Side-chain changes in a nanobody against a Gordonia Mce-associated membrane protein

The target was an Mce-associated membrane protein from Gordonia: MTTTEAATEAATEPAGREPDVAETGTRRRLLHRVLLWPAGLTVRMRRIVVGVLAAVTIAGTGTLGYVWWAAASADADVAAGQSALASARRDVPQLLSYDYRTIDQAFPEAAKTLLTGKFLTEYTELGASVIQPAAKRDDIVTKAEVVEASVVSAKADAVTVLLFVNQTTTSKGMEGPRLDGSRVRVDLTKDGDSWKISEFVPV

The starting binder was a 117-residue nanobody: QLQLVESGGGLVQAGGSLRLSCTASGSADYMGWFRQGPGKEREFVAVISLSDSTTYYVDSVKGRFTISRDNAKNTLYLQMNSLKSEDTAVYYCAAIRLYNGFPIGYWGKGTRVTVSS

Co-folded model of the target and the binder:
């Protein structure tokens, strides 16, 4: 940082004296023509200039502060997006994969671990009433994987992602595996140190 | 959005019968009934698969409740017989659509059933 150069105004500065009193203080007075315009108007112009510089400095400092704060917030939002996306890539397959032999315990445990809010409640109810009975009746095994993922929006505590999911399903009524693809929008909210899924919407 | 309208709730004496109806505005893979008693969490009652008519019931209502549907009217029914005081609840109709095995639920506003002893 260079110094702000303001104080030199020379000084107020009674110049020393040489011919008369102006010995090297000499330099001070010389160019009162330097100050002719500025000296004649200098007192008033100095007040105006100082006021303008103060205002510019305050505005500049406030602007820099805002810019640094906005950049830090944007960095946090980007980091949240990446963290939540990683969670979704790991967690959505766990949520969408199940095996009839273990589903009565595994499905509710995955839901409780990975989901939050009204979605947790509804997904648990529908799992118990529809998915678990159907899986056990037909010996269903399904495995999901995320093939593509992107952040749609991100804030430090709330992220929306878009996932492309492939699922492979087998059951006792099938001659071979069925492969299905889907696109889902997933809303995640931060709960302590982890991301939980608060909404899951096929698109 | 799938809309569900329940009807048929009311006050009935223990041992009596009541039939609930639910009309849906569109199709679903499953339809069913859930209930929420005073101060309790909502619990599953019965569900029917709309593709093959397979039904499932919670154990406490097996043999007393019968779930059925009328595809022509897009209407779900719950026939409740031998009602007990513990059956007192708000009964919710639900429609469940499966997206590659993933369940999405649509819910009605509920109809109250009160069983007096």
């Amino acid at each position: 940082m260079t110094t702000t150069e303001a104080a030199t105004e020379a000084a107020t500065e009674p110049a020393g004296r040489e011919p008369d009193v102006a010995e090297t203080g000499t330099r001070r007075r010389l160019l009162h023509r330097v100050l002719l315009w500025p000296a004649g108007l200098t007192v008033r112009m100095r007040r105006i200039v100082v006021g303008v510089l103060a205002a510019v400095t305050i505005a500049g400092t406030g602007t820099l502060g805002y810019v640094w704060w906005a950049a830090a917030s944007a960095d946090a939002d980007v980091a949240a997006g990446q963290s939540a996306l990683a969670s979704a890539r790991r967690d959505v397959p766990q949520l969408l994969s199940y095996d009839y032999r273990t589903i009565d315990q595994a499905f509710p445990e995955a839901a409780k671990t990975l989901l939050t809010g009204k979605f947790l409640t509804e997904y648990t109810e529908l799992g118990a009433s529809v998915i678990q009975p159907a899986a056990k009746r037909d010996d269903i095994v399904t495995k999901a994987e995320v093939v593509e993922a992107s952040v749609v929006s991100a804030k430090a505590d709330a992220v929306t992602v878009l996932l492309f999911v492939n699922q492979t399903t087998t059951s006792k009524g099938m001659e071979g595996p069925r492969l299905d693809g889907s696109r889902v929008r997933v809303d995640l909210t931060k709960d302590g140190d982890s991301w939980k899924i608060s909404e899951f919407v096929p698109v | 959005q799938l809309q569900l309208v329940e009807s048929g709730g009311g006050l009935v004496q223990a041992g009596g019968s009541l039939r609930l109806s639910c009309t849906a505005s569109g199709s679903a893979d499953y339809m069913g009934w859930f209930r929420q008693g005073p101060g309790k969490e909502r619990e599953f009652v019965a569900v029917i698969s709309l593709s093959d008519s397979t039904t499932y019931y919670v154990d406490s209502v097996k043999g007393r409740f019968t779930i059925s549907r009328d595809n022509a009217k897009n209407t779900l029914y719950l026939q409740m017989n031998s009602l007990k005081s513990e059956d007192t609840a708000v009964y919710y109709c639900a429609a469940i659509r499966l997206y590659n095995g993933f369940p999405i639920g649509y819910w009605g506003k509920g109809t109250r059933v009160t069983v007096s002893s």

The site was largely helical. Target residues L95, L96, F119, Y123 and L126 formed a hydrophobic patch with the strand residues F200 and P202. Target E125 and R137 made salt bridges with binder R42 and D52, respectively. Numbering runs sequentially along each chain and follows no antibody scheme. Every structure and binding outcome here was predicted by modelling, not measured.

Each mutant was made from the template, meaning the best design so far, and compared with it.

1. Carrying I104K, the binder probably bound no differently from the template. Isoleucine had rested against target P202, whereas lysine formed a salt bridge with target E199. Binder W107 also exchanged packing against target E122 for a hydrogen bond. These trades may have balanced out, and the template stayed unchanged.

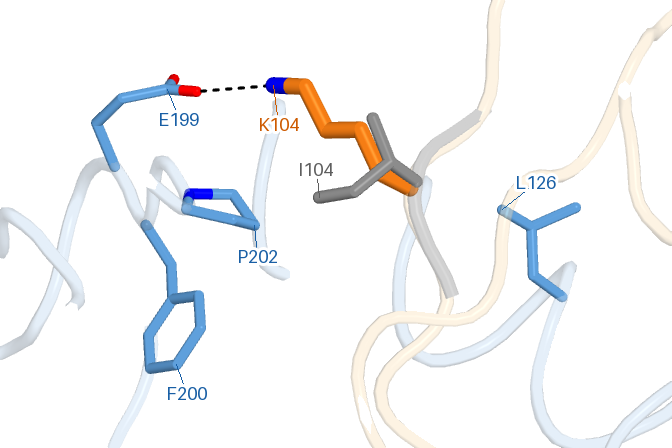
I104K is shown with the old side chain in gray, the new one in orange, and target L126, E199, F200 and P202 in blue. Each close-up shows one of several predicted models, with close polar atoms joined by dashes; the description keeps to bonds found in a majority of the models.

2. T54Q was likely neutral for binding. Threonine had both packed against target R137 and hydrogen-bonded to it, while glutamine only grazed it. The threonine contacts therefore seemed to contribute little, and the mutation was not kept.

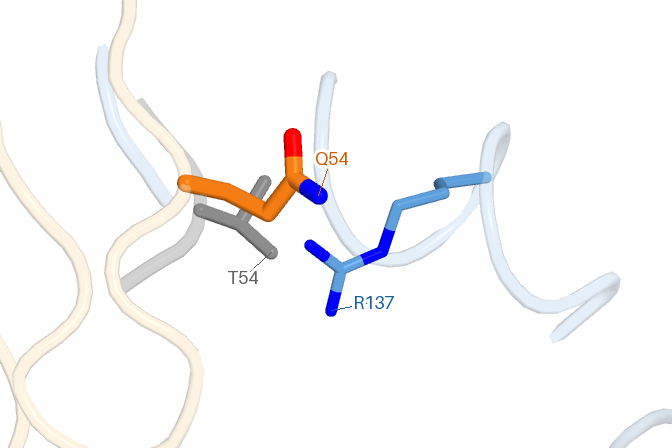
T54Q is shown beside target R137.

3. In the Y30K/L98D mutant, predicted binding was far weaker than in the template. Binder Y30 had leaned on target V130, and L98 had brushed target V130 and I131. The mutant could not be placed reliably, leaving its contacts unknown. Charges beside these nonpolar residues were plausibly costly, but neither mutation could be blamed individually. Both were dropped.

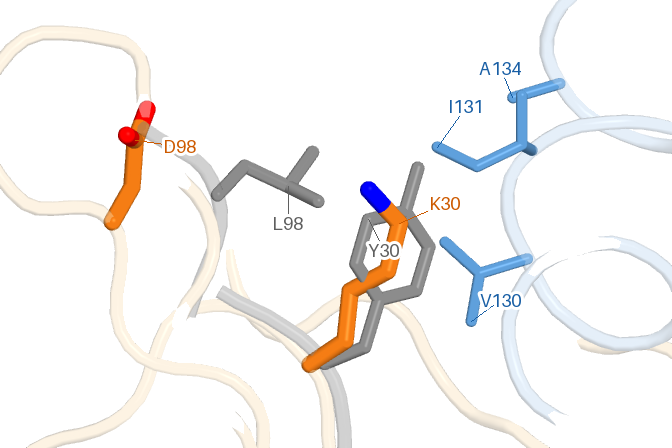
Y30K/L98D is laid onto the template's pose, beside target V130, I131 and A134.

4. According to the model, Y99H likely had no effect on binding. Histidine lay against target P202 as tyrosine had, suggesting that either flat ring could cover the proline in this template. Y99 stayed.

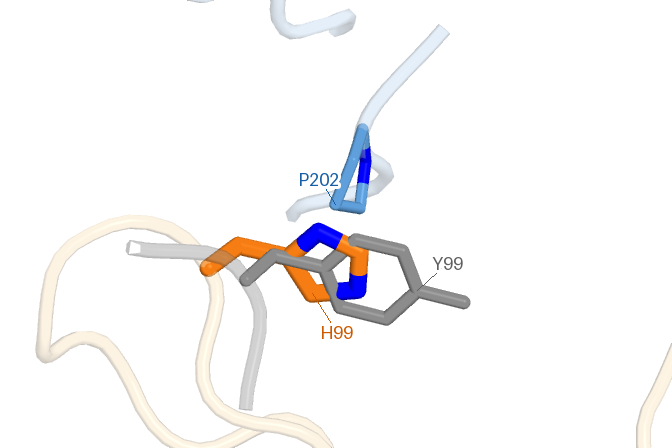
Y99H is shown beside target P202.

5. With I104F in place, the binder was predicted to hold the target more loosely. Phenylalanine kept the contact with target P202 and added target F200, while binder T54 lost its hydrogen bond to target R137. Mutant 2 had lost that bond without penalty, so the contacts did not readily explain the decline. The mutation was set aside.

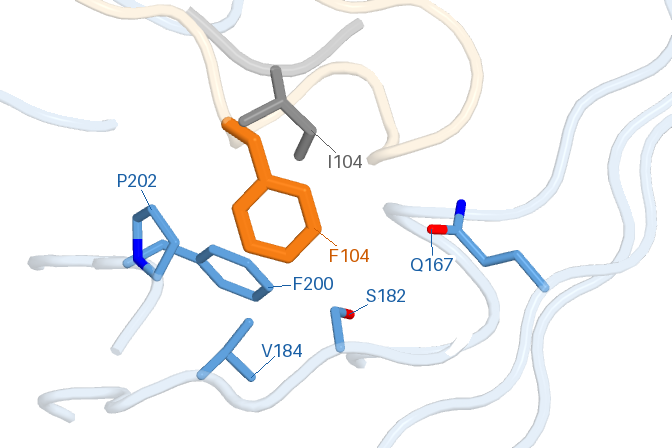
I104F is shown near target V184, F200 and P202, with the old binder laid onto the new pose.

6. Carrying D52S, the nanobody was probably a weaker binder than the template. Aspartate had formed a salt bridge with target R137, but the neutral serine found no lasting partner. Binder T54 also lost its hydrogen bond to that arginine. The missing charge pair was the likeliest cause, and D52 was retained.

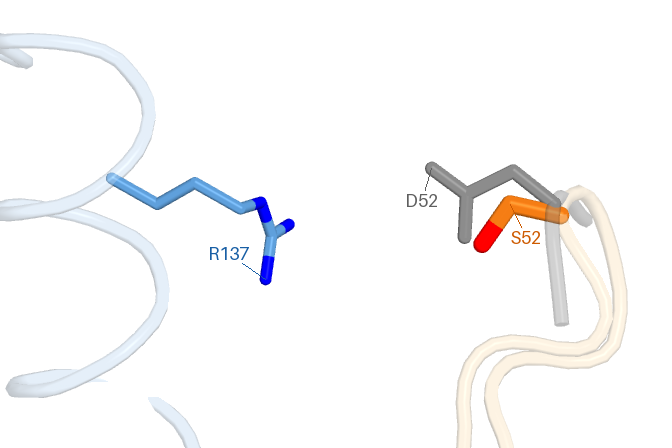
D52S is shown beside target R137.

7. N100L/I104K was likely beneficial for binding. Asparagine had touched target D180 and hydrogen-bonded to the backbone of target G181. Leucine instead packed against target L96, V165 and S182, preserving the backbone hydrogen bond to target Q167. Lysine again traded target P202 for E199. Elsewhere, binder F34 gained target L126, while binder W107 packed against target E125 and switched to hydrogen bonding with target E122. Since I104K alone had appeared neutral, the gain probably came from leucine reaching the hydrophobic patch, though the two mutations might have cooperated. This mutant became the template.

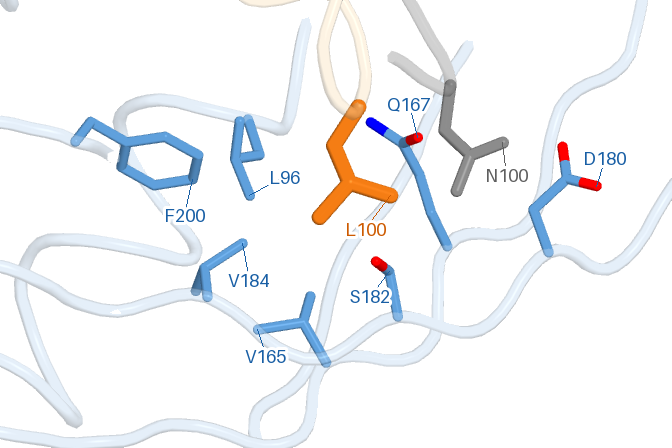
N100L is shown among target L96, V165, Q167, D180 and S182.

8. In the Y99V/F102Y mutant, modelled binding was weaker than in the template. Valine kept target P202 and added F200. Binder F102 had sat among target L95, L96, F119, Y123 and F200. Tyrosine exchanged target F119 and F200 for Y98 and F107, and hydrogen-bonded to target Y123 and the L95 backbone. Burying a hydroxyl or losing the ring at binder position 99 might have hurt, but the effects were not separated. Neither mutation was kept.

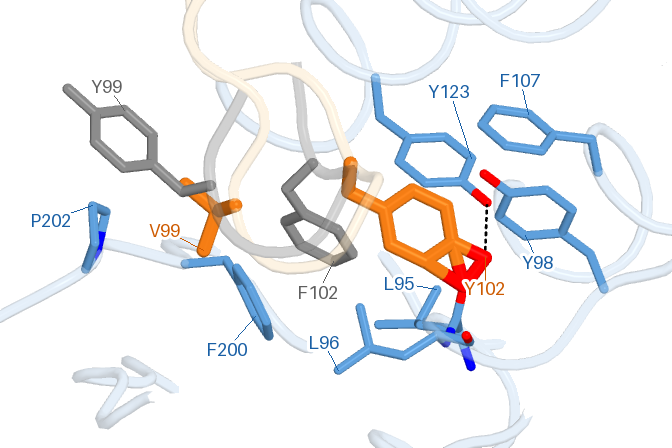
Y99V/F102Y is shown with target L95, L96, Y98, F107, Y123, F200 and P202.

9. According to the model, Y99H, now made alongside L100 and K104, likely diminished binding. Histidine preserved the contact with target P202 and added a hydrogen bond to target S182, so the contacts offered no clear cause. The contrast with mutant 4 suggested that a substitution's effect depended on its neighbours. Y99 remained.

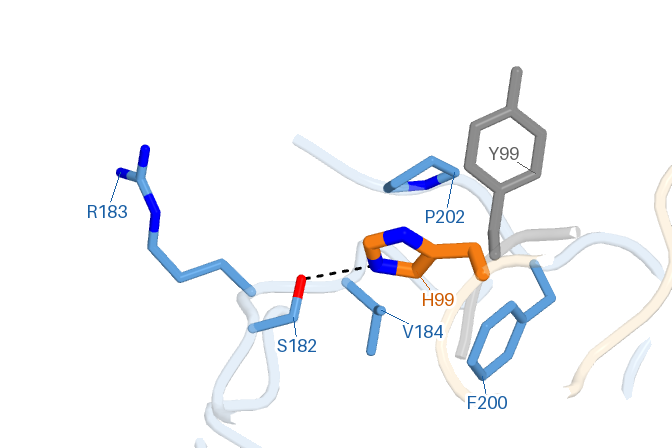
Y99H is shown near target S182, R183, V184, F200 and P202.

10. Once I96L was introduced, the nanobody was expected to bind far more loosely. Isoleucine had packed against target L126, whereas the leucine mutant yielded no trustworthy binding arrangement. These side chains are isomers that branch at different carbons, so shape seemed to matter here beyond hydrophobicity. I96 was retained.

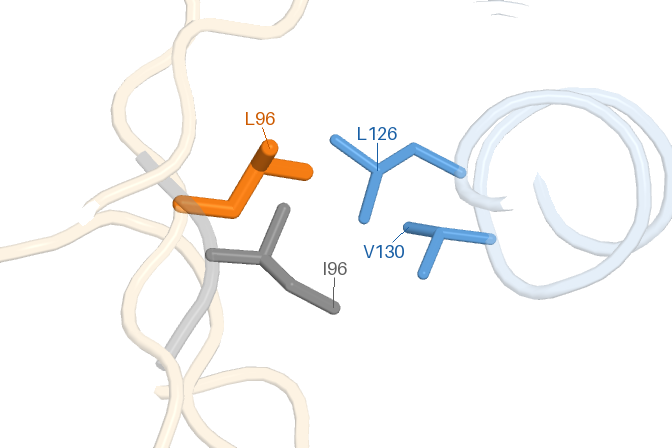
I96L is shown with target L126 and V130.

11. Carrying L98V, the binder probably bound about as well as the template. Both side chains rested against target I131, so the shorter valine apparently supplied enough nonpolar surface. The template kept L98.

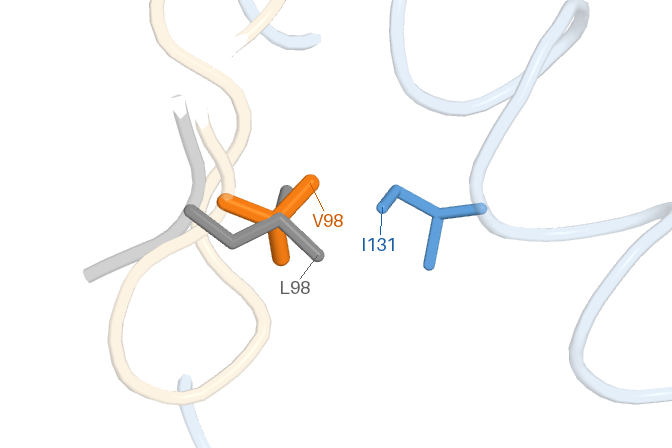
L98V is shown beside target I131.

12. F102P was likely very detrimental to binding. Proline kept target L96 and F200 but lost L95, F119 and Y123, and the binder shifted. Binder Y30, I96 and Y99 picked up target A134, V130 and I140, respectively, while binder F34, Y99 and L100 lost target L126, P202 and L96. Proline was probably too short for the patch and may also have distorted the loop. It was discarded.

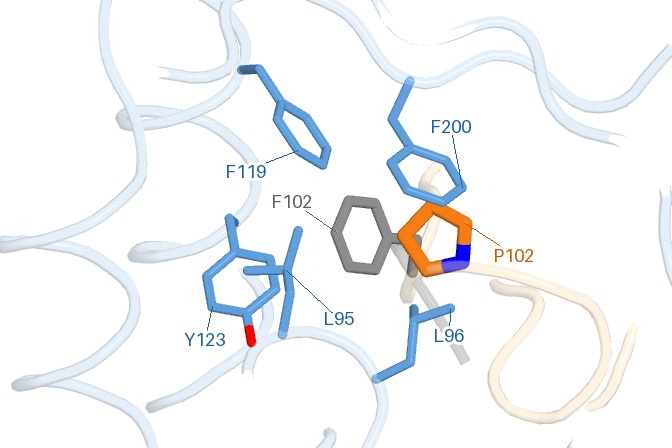
F102P is shown among target L95, L96, F119, Y123 and F200.

13. In the T54Y mutant, predicted binding was stronger than in the template. Tyrosine gave up threonine's hydrogen bond to target R137 but still packed against it. An aromatic ring can offer arginine a broad, electron-rich face, which might explain why tyrosine helped where glutamine had not. This mutant became the template.

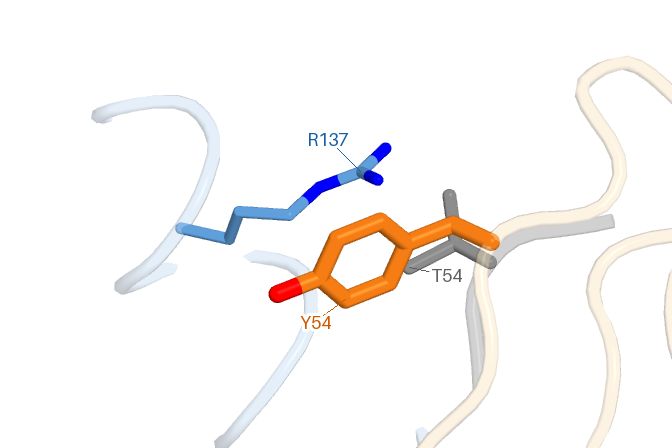
T54Y is shown beside target R137.

14. According to the model, Y56F likely left binding unchanged. Either ring lay against target P133, suggesting that the hydroxyl was dispensable. The template kept Y56.

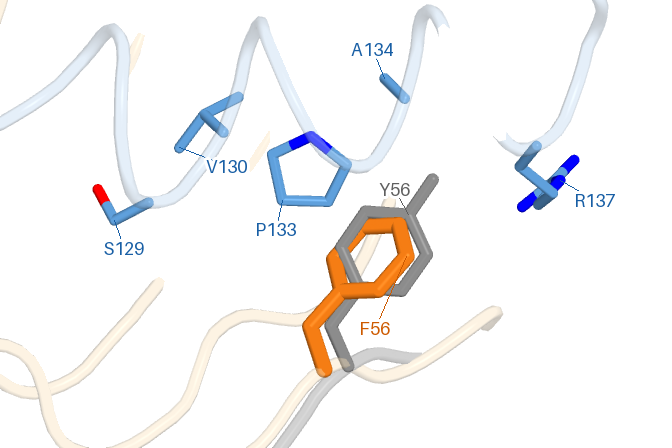
Y56F is shown near target S129, V130, P133, A134 and R137.

15. With F102I in place, the binder was predicted to grip the target more tightly. Like phenylalanine, isoleucine touched target L95, L96, F119, Y123 and F200. Binder L98 picked up packing against target I131, while binder L100 lost target V165 and binder W107 lost its hydrogen bond to target E122. The compact, branched side chain may have fitted better, although the contacts alone did not establish why. This mutant became the template.

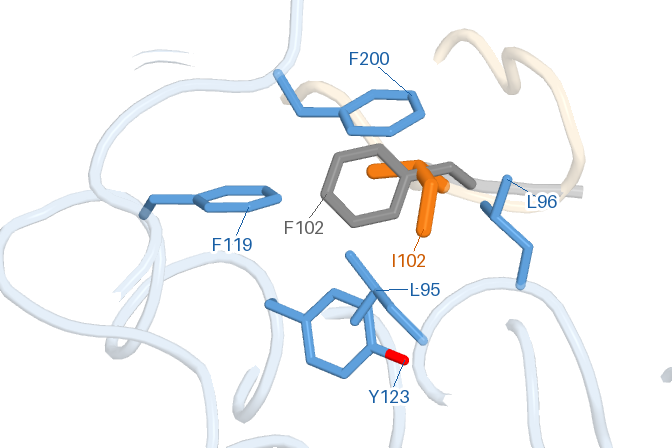
F102I is shown among target L95, L96, F119, Y123 and F200.

The best design of the series carried T54Y/N100L/F102I/I104K and was predicted to bind far better than the starting nanobody: QLQLVESGGGLVQAGGSLRLSCTASGSADYMGWFRQGPGKEREFVAVISLSDSYTYYVDSVKGRFTISRDNAKNTLYLQMNSLKSEDTAVYYCAAIRLYLGIPKGYWGKGTRVTVSS

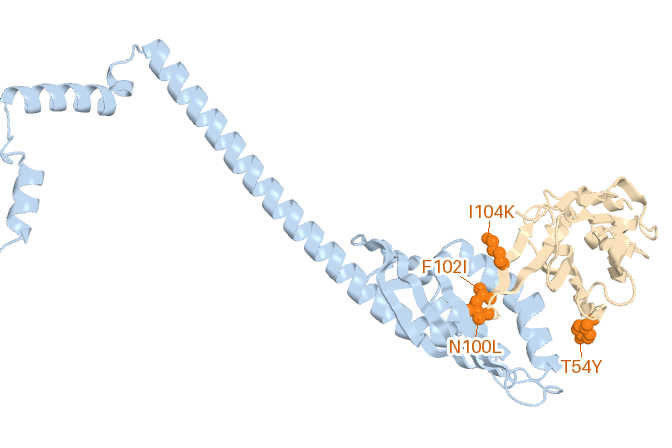
The final complex is shown with the target in pale blue, the binder in pale orange, and the side chains of T54Y/N100L/F102I/I104K as orange spheres.

Overall, the predictions favored nonpolar side chains of the right shape against the target's hydrophobic surface. These were isoleucine at binder position 102 for the patch around target L95 and Y123, probably leucine at 100 beside target L96, and isoleucine at 96 against target L126. At target R137, they favored a negative charge at binder position 52 and an aromatic ring at 54. Tyrosine was the safest choice at binder position 99, over target P202. The binder tolerated phenylalanine at 56, valine at 98, and either isoleucine or lysine at 104. Its F34, R42, F44, P103 and W107 also lined the final interface but were never varied.

The predictions argued most strongly against proline at binder position 102, leucine at 96, and the paired charges at 30 and 98. They also disfavored serine at 52, phenylalanine at 104, Y99V/F102Y, and histidine at 99 once L100 and K104 were present.